Our target was an HTH arsR-type domain-containing protein from unclassified Chloroflexota, or possibly one domain of it: MNGYRWLAKRMKALGHPVRLEIVEVLATEGESCVCHLEARLGLRQANISQHLSRLREAGLVTDRREGLNVYYSLADEHVPSLLAEGRRGMPRGMAPARRRTKGACPCPRCAHEARKARVTPLRIASQDGMH

We started from this antibody Fv, numbered sequentially along each chain: VH: QVQLQQSGTELVMPGASVKMSCKASGYTFTFYIIHWVKQRPGQGLEWIGSIYALLDVTSHNEKFKGKATLTVDESSSTAYMQLSSLTSEDSAVYFCSRTTVRDFVLDYWGQGTSVTVSS VL: DIVLTQSPAILSVSPGERVSFSCRASQNVGSVLHWYQQRTNESPRLIIKYASTLLSGIPSRFSGSGSGTDFTLSINSVESEDIADYYCQQNVSLSWTFGGGTKLELK

Folding the sequences together gives this model.
């Protein structure tokens, strides 16, 4: 495989809004299961899984299994650099997409966040560490 | 060799602010997220927050929101933490550390900056 | 926040003994739990990641086990260089937490 075929495969995989958002979540929040990504992006699990498959085939994400759960993480420290460089060309005032849904997910992270929300009113736009 | 070189000991007055630095070398600075951790004598370790310079993202432990301000200068590969409205509870050693975007573990630590808040 | 409770607070052992450190999480953290060693007047050092993965350069006498809420760090034959404080840490939540630590000392 020549270097430009390898590079083109990666660039094609990043050429989708959902896949760019997945990369950003993984880079800033760490490894994630499909249901965490569903909750963060407001998309169905099947759609998220299809996008993760495209990213994995291009070598941009890896997965690990823990029992019945599958967790995805970035495979390469260069991937966020591609996103960051592309963002430098964005017009001023263009906002990144930010969506969070109240979804039930049994993974440790989503279960913990749901418990917090029930106890204290959630200020989604003002909470640090949220997109 | 990887190095996180932190600024020196600070002796400060209550109510003041202090800004400390963490200069990175020996690796590609933008591949890593910088974290800050507090250690009071006998109190163990507390995570303060993190900054990812490449994507301009910060995160804070809610306990330190408003207390700690995290910034970075990419050109000098240096991360900064400013602590405001100092009290005796802020007297501690403050560490910087790093994680990659592939593996969110604190795999290398600076030597620490000692802050003493005296009356 | 997810509370990590380490016990006991102090372990006193003789060289060559086997020792185990306990870390219990207030909520399920899967295997996203890491162990750090901190010798006196030094920075913490990562020794085990993801409950059981030993870092390169850490002696094989160290091991980790557990998942969910109960985790164990073990040293199968304590050496004098192992005298330190040991901390567990989770980052399954976005608000990272450490355990209170266990001090290992020689009798």
């Amino acid at each position: 495989m020549n270097g430009y075929r390898w590079l083109a495969k990666r660039m094609k995989a990043l050429g989708h809004p959902v896949r760019l958002e997945i990369v950003e979540v993984l880079a800033t929040e760490g490894e994630s299961c499909v249901c965490h990504l569903e909750a963060r992006l407001g998309l169905r699990q099947a759609n998220i899984s299809q996008h993760l498959s495209r990213l994995r085939e291009a070598g941009l994400v890896t997965d690990r299994r823990e029992g019945l759960n599958v967790y995805y993480s970035l495979a390469d420290e260069h991937v966020p650099s591609l996103l960051a460089e592309g963002r430098r060309g964005m017009p001023r005032g263009m906002a990144p997409a930010r969506r969070r849904t109240k979804g039930a997910c049994p993974c440790p992270r989503c279960a913990h966040e749901a418990r917090k929300a029930r106890v204290t009113p959630l200020r989604i736009a003002s909470q640090d560490g949220m997109h | 060799q990887v190095q996180l070189q932190q600024s020196g000991t600070e002796l400060v007055m209550p109510g003041a602010s202090v800004k400390m630095s963490c200069k990175a070398s020996g690796y590609t600075f933008t591949f890593y997220i910088i974290h800050w951790v507090k250690q009071r004598p006998g109190q163990g370790l507390e995570w303060i927050g993190s900054i990812y310079a490449l994507l301009d993202v910060t995160s804070h432990n809610e306990k330190f929101k408003g207390k700690a301000t995290l910034t970075v200068d990419e050109s000098s590969s240096t991360a900064y933490m400013q602590l405001s409205s100092l009290t005796s509870e802020d007297s501690a050693v403050y560490f910087c550390s790093r994680t990659t975007v592939r593996d969110f573990v604190l795999d290398y630590w600076g030597q620490g900056t000692s802050v003493t808040v005296s009356s | 926040d997810i509370v990590l409770t380490q016990s006991p607070a102090i372990l006193s052992v003789s060289p060559g003994e086997r020792v185990s450190f306990s870390c219990r999480a207030s909520q399920n953290v899967g295997s996203v739990l890491h162990w750090y060693q901190q010798r006196t007047n030094e920075s913490p050092r990562l020794i085990i990641k993801y409950a059981s993965t030993l870092l390169s350069g850490i002696p094989s006498r160290f091991s980790g086990s557990g998942s969910g809420t109960d985790f164990t760090l073990s040293i199968n034959s304590v050496e004098s260089e192992d005298i330190a404080d040991y901390y567990c840490q989770q980052n399954v939540s976005l608000s990272w937490t450490f355990g209170g630590g266990t001090k290992l000392e020689l009798k």

The heavy chain covered target A27 to G30 and L74 to A84, where acidic E77 lay near nonpolar L74 and P80. The light chain reached target E29, the strand carrying R64 and E66, and the helix from P108 to K116. Every structure and outcome here was predicted, with no binding measurements involved.

Let's begin with heavy-chain F to L at position 31 and T to I at position 58. In CDR-H1, F31 rested against target E77 and H78, while T58 had no lasting contact. The variant ranked about level with the start, which remained the working design. Leucine kept both partners, suggesting that a ring was unnecessary.

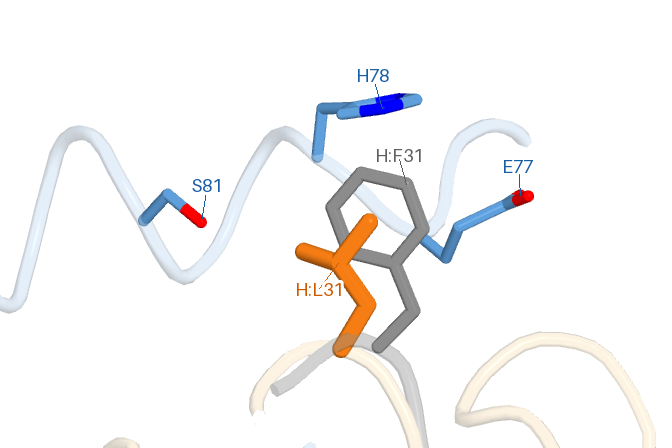
Heavy-chain F to L at position 31, with the old side chain gray, the new one orange, and target E77, H78 and S81 blue. Throughout, dashed lines are the polar contacts of just the one model drawn; a bond that most other predictions lack is treated as absent in the text.

Next came heavy-chain L to F at position 54 and R to Q at position 102. L54 lay against target P80, S81 and A84. R102, in CDR-H3, ran along target A75 to E77, hydrogen bonding to the A75 backbone and forming a salt bridge with E77. The pair ranked far lower. No reliable binding arrangement emerged, so crowding at 54 and lost charge at 102 were only possible explanations.

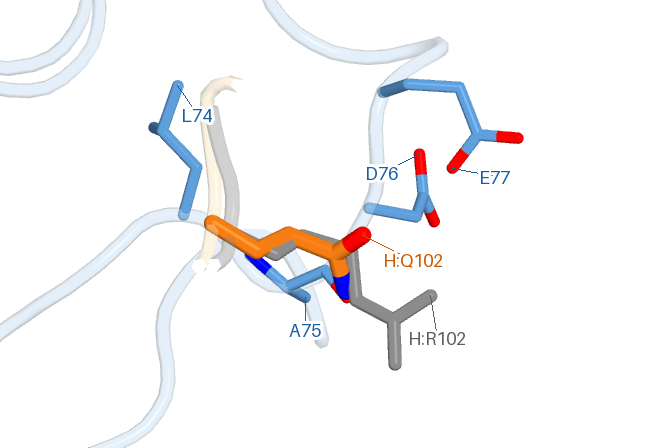
Heavy-chain R to Q at position 102, beside target L74 to E77.

Another variant combined heavy-chain F to M at position 31 with R to S at position 102, replacing two neighbors of target E77. It was predicted to diminish binding. Methionine preserved its predecessor's contacts, but serine merely grazed target L74, pointing to the loss of arginine's reach and charge.

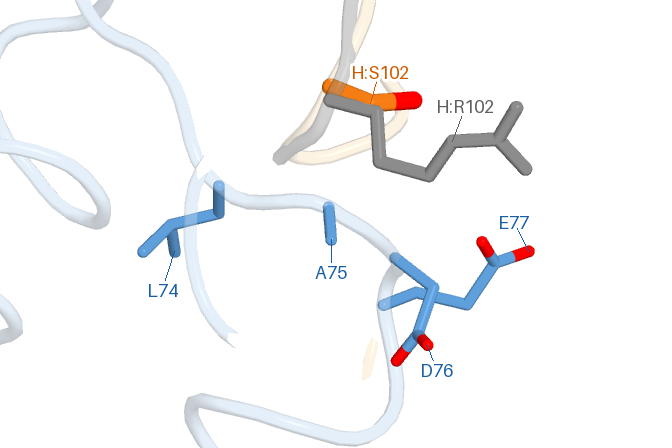
Heavy-chain R to S at position 102, beside target L74 to E77.

Now consider light-chain S to Y at position 31 and L to F at position 94. S31 hydrogen bonded to target R64 and E66, and L94 touched target E29. This variant ranked lower. F94 added target E113, but Y31 only leaned on E66, and light-chain Y50 lost R64. Extra bulk apparently could not replace serine's hydrogen bonds.

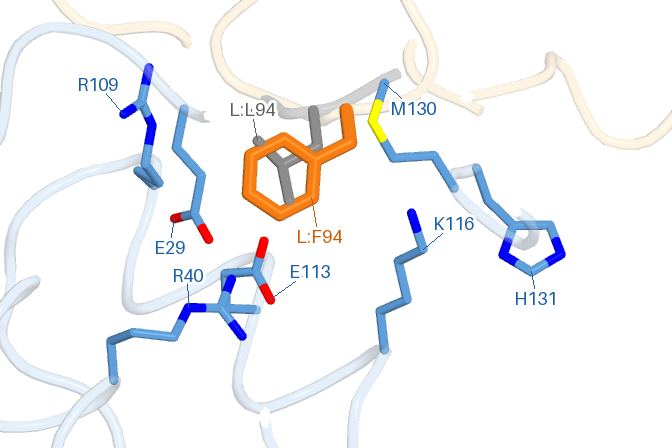
Light-chain L to F at position 94, near target E29, R109 and E113.

Heavy-chain F to D at position 31 came with Y to H at position 52. F31 had contacted target E77 and H78, and Y52, in CDR-H2, target A27 and P80. The substitutions were predicted to diminish binding sharply, and the antibody could not be placed reliably. Aspartate may have repelled E77, or histidine may have suited the nonpolar patch poorly.

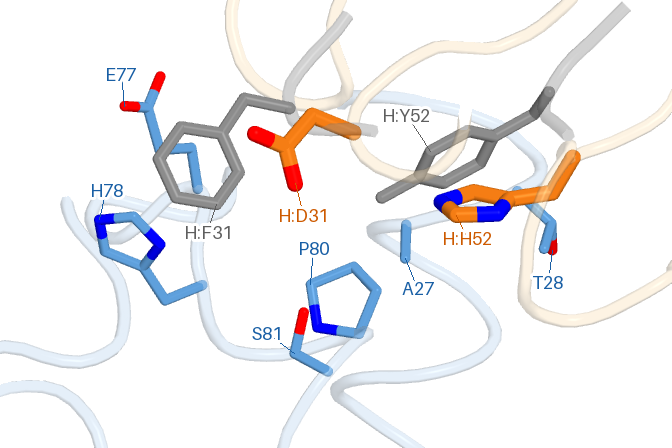
Heavy-chain Y to H at position 52 and F to D at position 31, with target A27, E77, H78 and P80.

Then came light-chain V to F at position 29 and Y to E at position 50. V29 brushed target P108, and Y50 lay against target R64. The result ranked lower. F29 only skimmed target P108 and R109, while E50 found no steady partner despite its complementary charge. Light-chain S31 also lost its bond to R64, and V92 its packing on P108, so either substitution could have disturbed its neighbors.

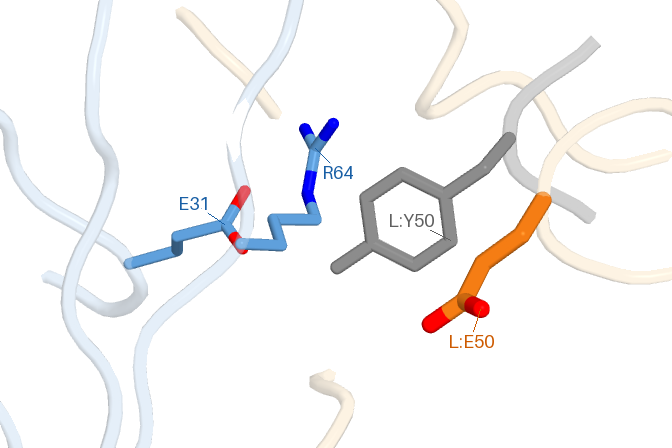
Light-chain Y to E at position 50, with target E31 and R64.

Heavy-chain F to M at position 31 returned alongside light-chain S to N at position 93. F31 had touched target E77 and H78, and S93 target H112. This combination ranked far lower, leaving no trustworthy complex to inspect. Because methionine had kept its contacts earlier, asparagine was the likelier culprit, though it was never tested alone.

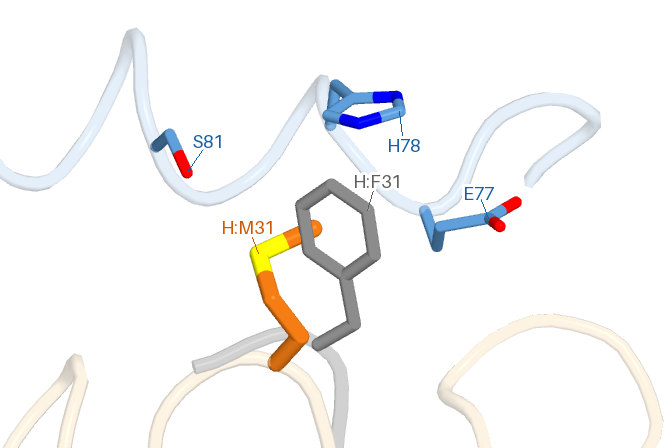
Heavy-chain F to M at position 31, near target E77, H78 and S81.

The next variant joined heavy-chain F to R at position 104 with light-chain V to N at position 32. F104 covered target T28 to G30, while V32 grazed target E31 and R64. Together they were predicted to diminish binding. R104 hydrogen bonded to the target backbone at A27 and T28, and N32 stayed peripheral. However, heavy-chain R102 lost its salt bridge and light-chain S31 its bond to R64, which may have outweighed the gains.

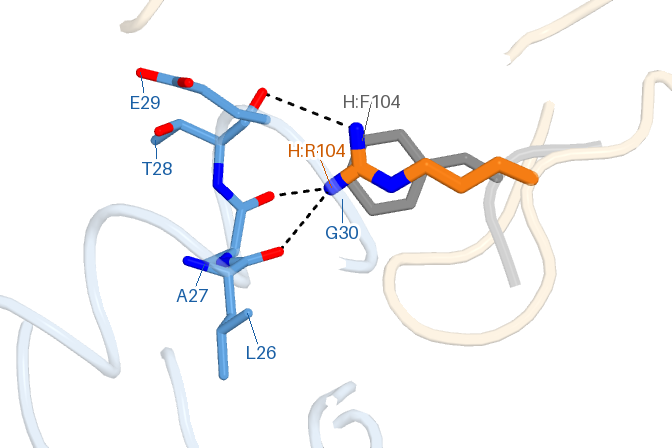
Heavy-chain F to R at position 104, beside target L26 to G30.

What about heavy-chain Y to W at position 52 and R to Y at position 102? Y52 met target A27 and P80, and R102 paired with target E77. The variant ranked far lower, with no dependable geometry. Losing the salt bridge was again a plausible cause, although tryptophan might also have been too large.

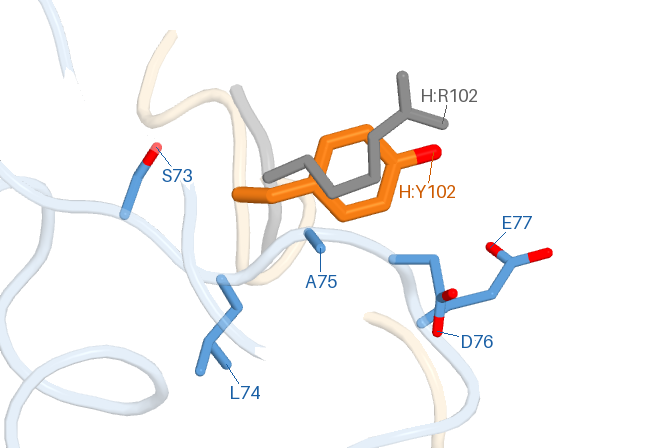
Heavy-chain R to Y at position 102, beside target S73 to E77.

Heavy-chain F to L at position 31 then reappeared with T to S at position 100. F31 sat against target E77 and H78, whereas T100 scarcely reached E77. This pair ranked higher and became the working design. L31 held both contacts, and heavy-chain S100 and Y32 now packed against E77, although V101 lost E77 and F104 lost target E29. Since leucine had looked neutral before, the smaller serine probably helped the loops settle around E77.

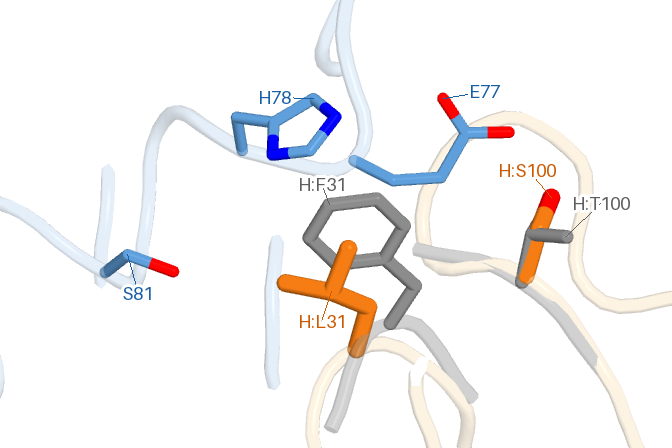
Heavy-chain F to L at position 31 and T to S at position 100, with target E77, H78 and S81.

Onto that design went heavy-chain V to S at position 57 and V to L at position 105. V57 touched target T28, while V105 had no regular target partner. The variant was predicted to boost binding, and both substitutions were carried forward. S57 only brushed T28 and L105 gained no steady contact, so the contacts did not explain the improvement.

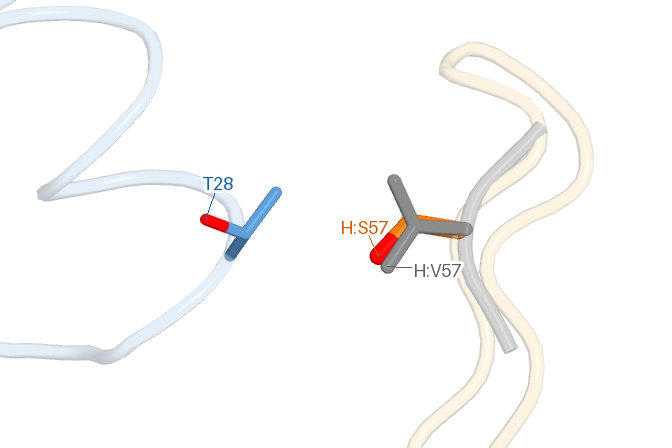
Heavy-chain V to S at position 57, near target T28.

Next were heavy-chain Y to I at position 52 and light-chain L to K at position 94. Y52 had rested on target A27 and P80, and L94 on target E29. The pair ranked far below the working design and gave no credible placement. Lysine near glutamate looked reasonable, but lost packing at either position may have mattered more.

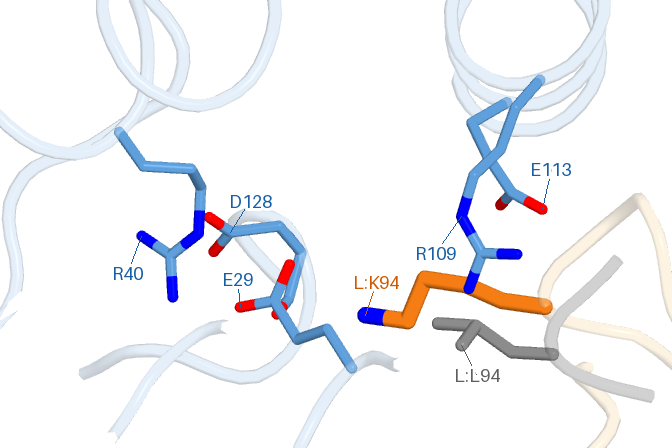
Light-chain L to K at position 94, near target E29, R109 and E113.

Heavy-chain V to I at position 101 accompanied light-chain N to K at position 28. V101 nestled among target A27, L74 and P80, and N28 skimmed target P108. This variant ranked lower. I101 added target E77, while K28 remained marginal. The contacts offered no clear reason, though a tight fit at 101 or added charge near target R109 was conceivable.

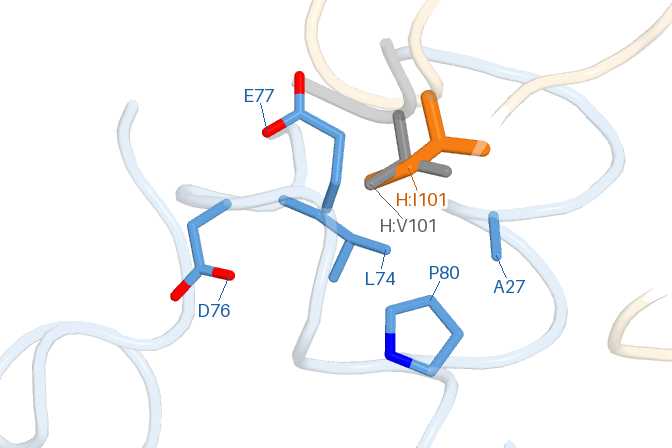
Heavy-chain V to I at position 101, with target A27, L74, E77 and P80.

Heavy-chain Y to F at position 32 was paired with light-chain S to T at position 93. By now Y32 hydrogen bonded to target E77, and S93 still touched target H112. The ranking was essentially unchanged, and neither substitution was kept. Both retained their packing, suggesting that the lost tyrosine hydrogen bond contributed little.

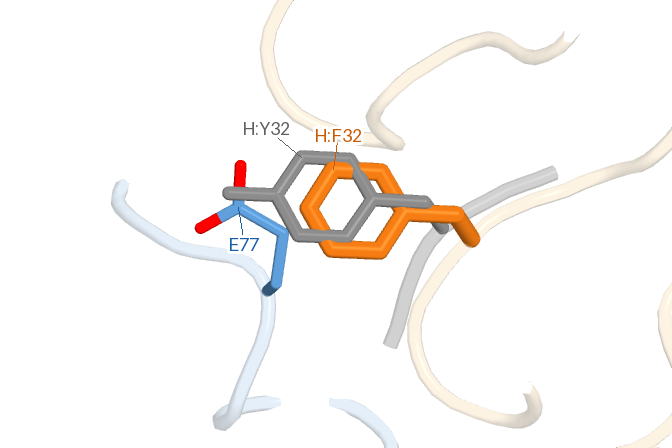
Heavy-chain Y to F at position 32, beside target E77.

Then came heavy-chain I to W at position 33 and T to I at position 58. I33 just reached target A27, and T58 lacked a steady contact. Predicted to boost binding, this variant became the working design. W33 hydrogen bonded to the A27 backbone and lay against target T28. I58 made no lasting contact and had seemed neutral earlier, so tryptophan's broad ring and NH donor probably supplied the gain.

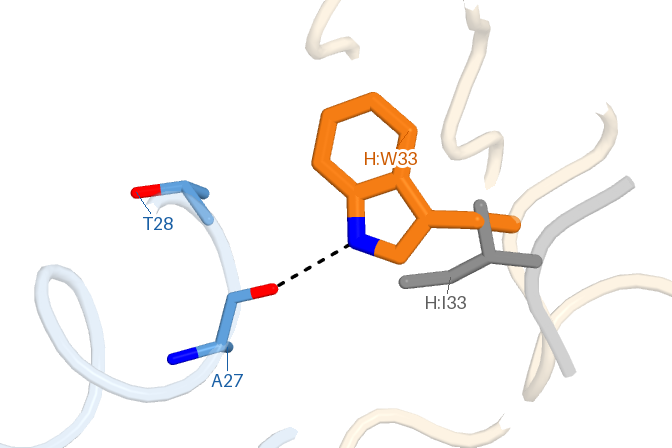
Heavy-chain I to W at position 33, beside target A27 and T28.

That design was the best overall and ranked far higher than the start, with a confidently predicted interface. It carried heavy-chain L31, W33, S57, I58, S100 and L105, with the light chain unchanged: VH: QVQLQQSGTELVMPGASVKMSCKASGYTFTLYWIHWVKQRPGQGLEWIGSIYALLDSISHNEKFKGKATLTVDESSSTAYMQLSSLTSEDSAVYFCSRTSVRDFLLDYWGQGTSVTVSS VL: DIVLTQSPAILSVSPGERVSFSCRASQNVGSVLHWYQQRTNESPRLIIKYASTLLSGIPSRFSGSGSGTDFTLSINSVESEDIADYYCQQNVSLSWTFGGGTKLELK

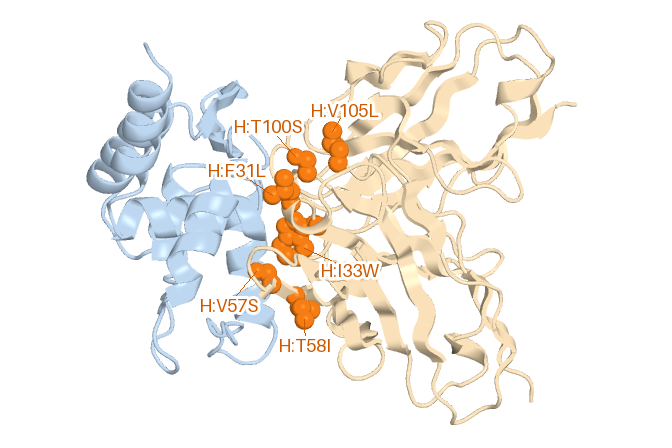
The final complex, with the target pale blue, the binder pale orange, and side chains that differ from the start as orange spheres.

So what did this target want? Substitutions came in pairs, so these preferences were inferred. Around target E77, the predictions favored a long, positive heavy-chain R102, a small polar S100, a nonpolar residue at 31 and an aromatic ring at 32. They favored heavy-chain W33 against target A27 and T28, a compact V101 by target L74, and leucines at 54 and 55 along the P80 to A84 helix. Heavy-chain Y52 and F104 seemed worth keeping, although Y52 was no longer a main contact.

On the light-chain side, the predictions favored hydrogen-bonding S31 at target E66, aromatic Y50 at target R64, serine or threonine at 93 by target H112, and nonpolar L94 at target E29. Light-chain I2, Q27 and V92 also held the P108 to K116 helix but were never varied. The predictions argued against replacing heavy-chain R102, putting acids at heavy-chain 31 or light-chain 50, and gaining new contacts at the expense of the polar links to target R64, E66 and E77 that the light-chain serine and heavy-chain arginine supplied.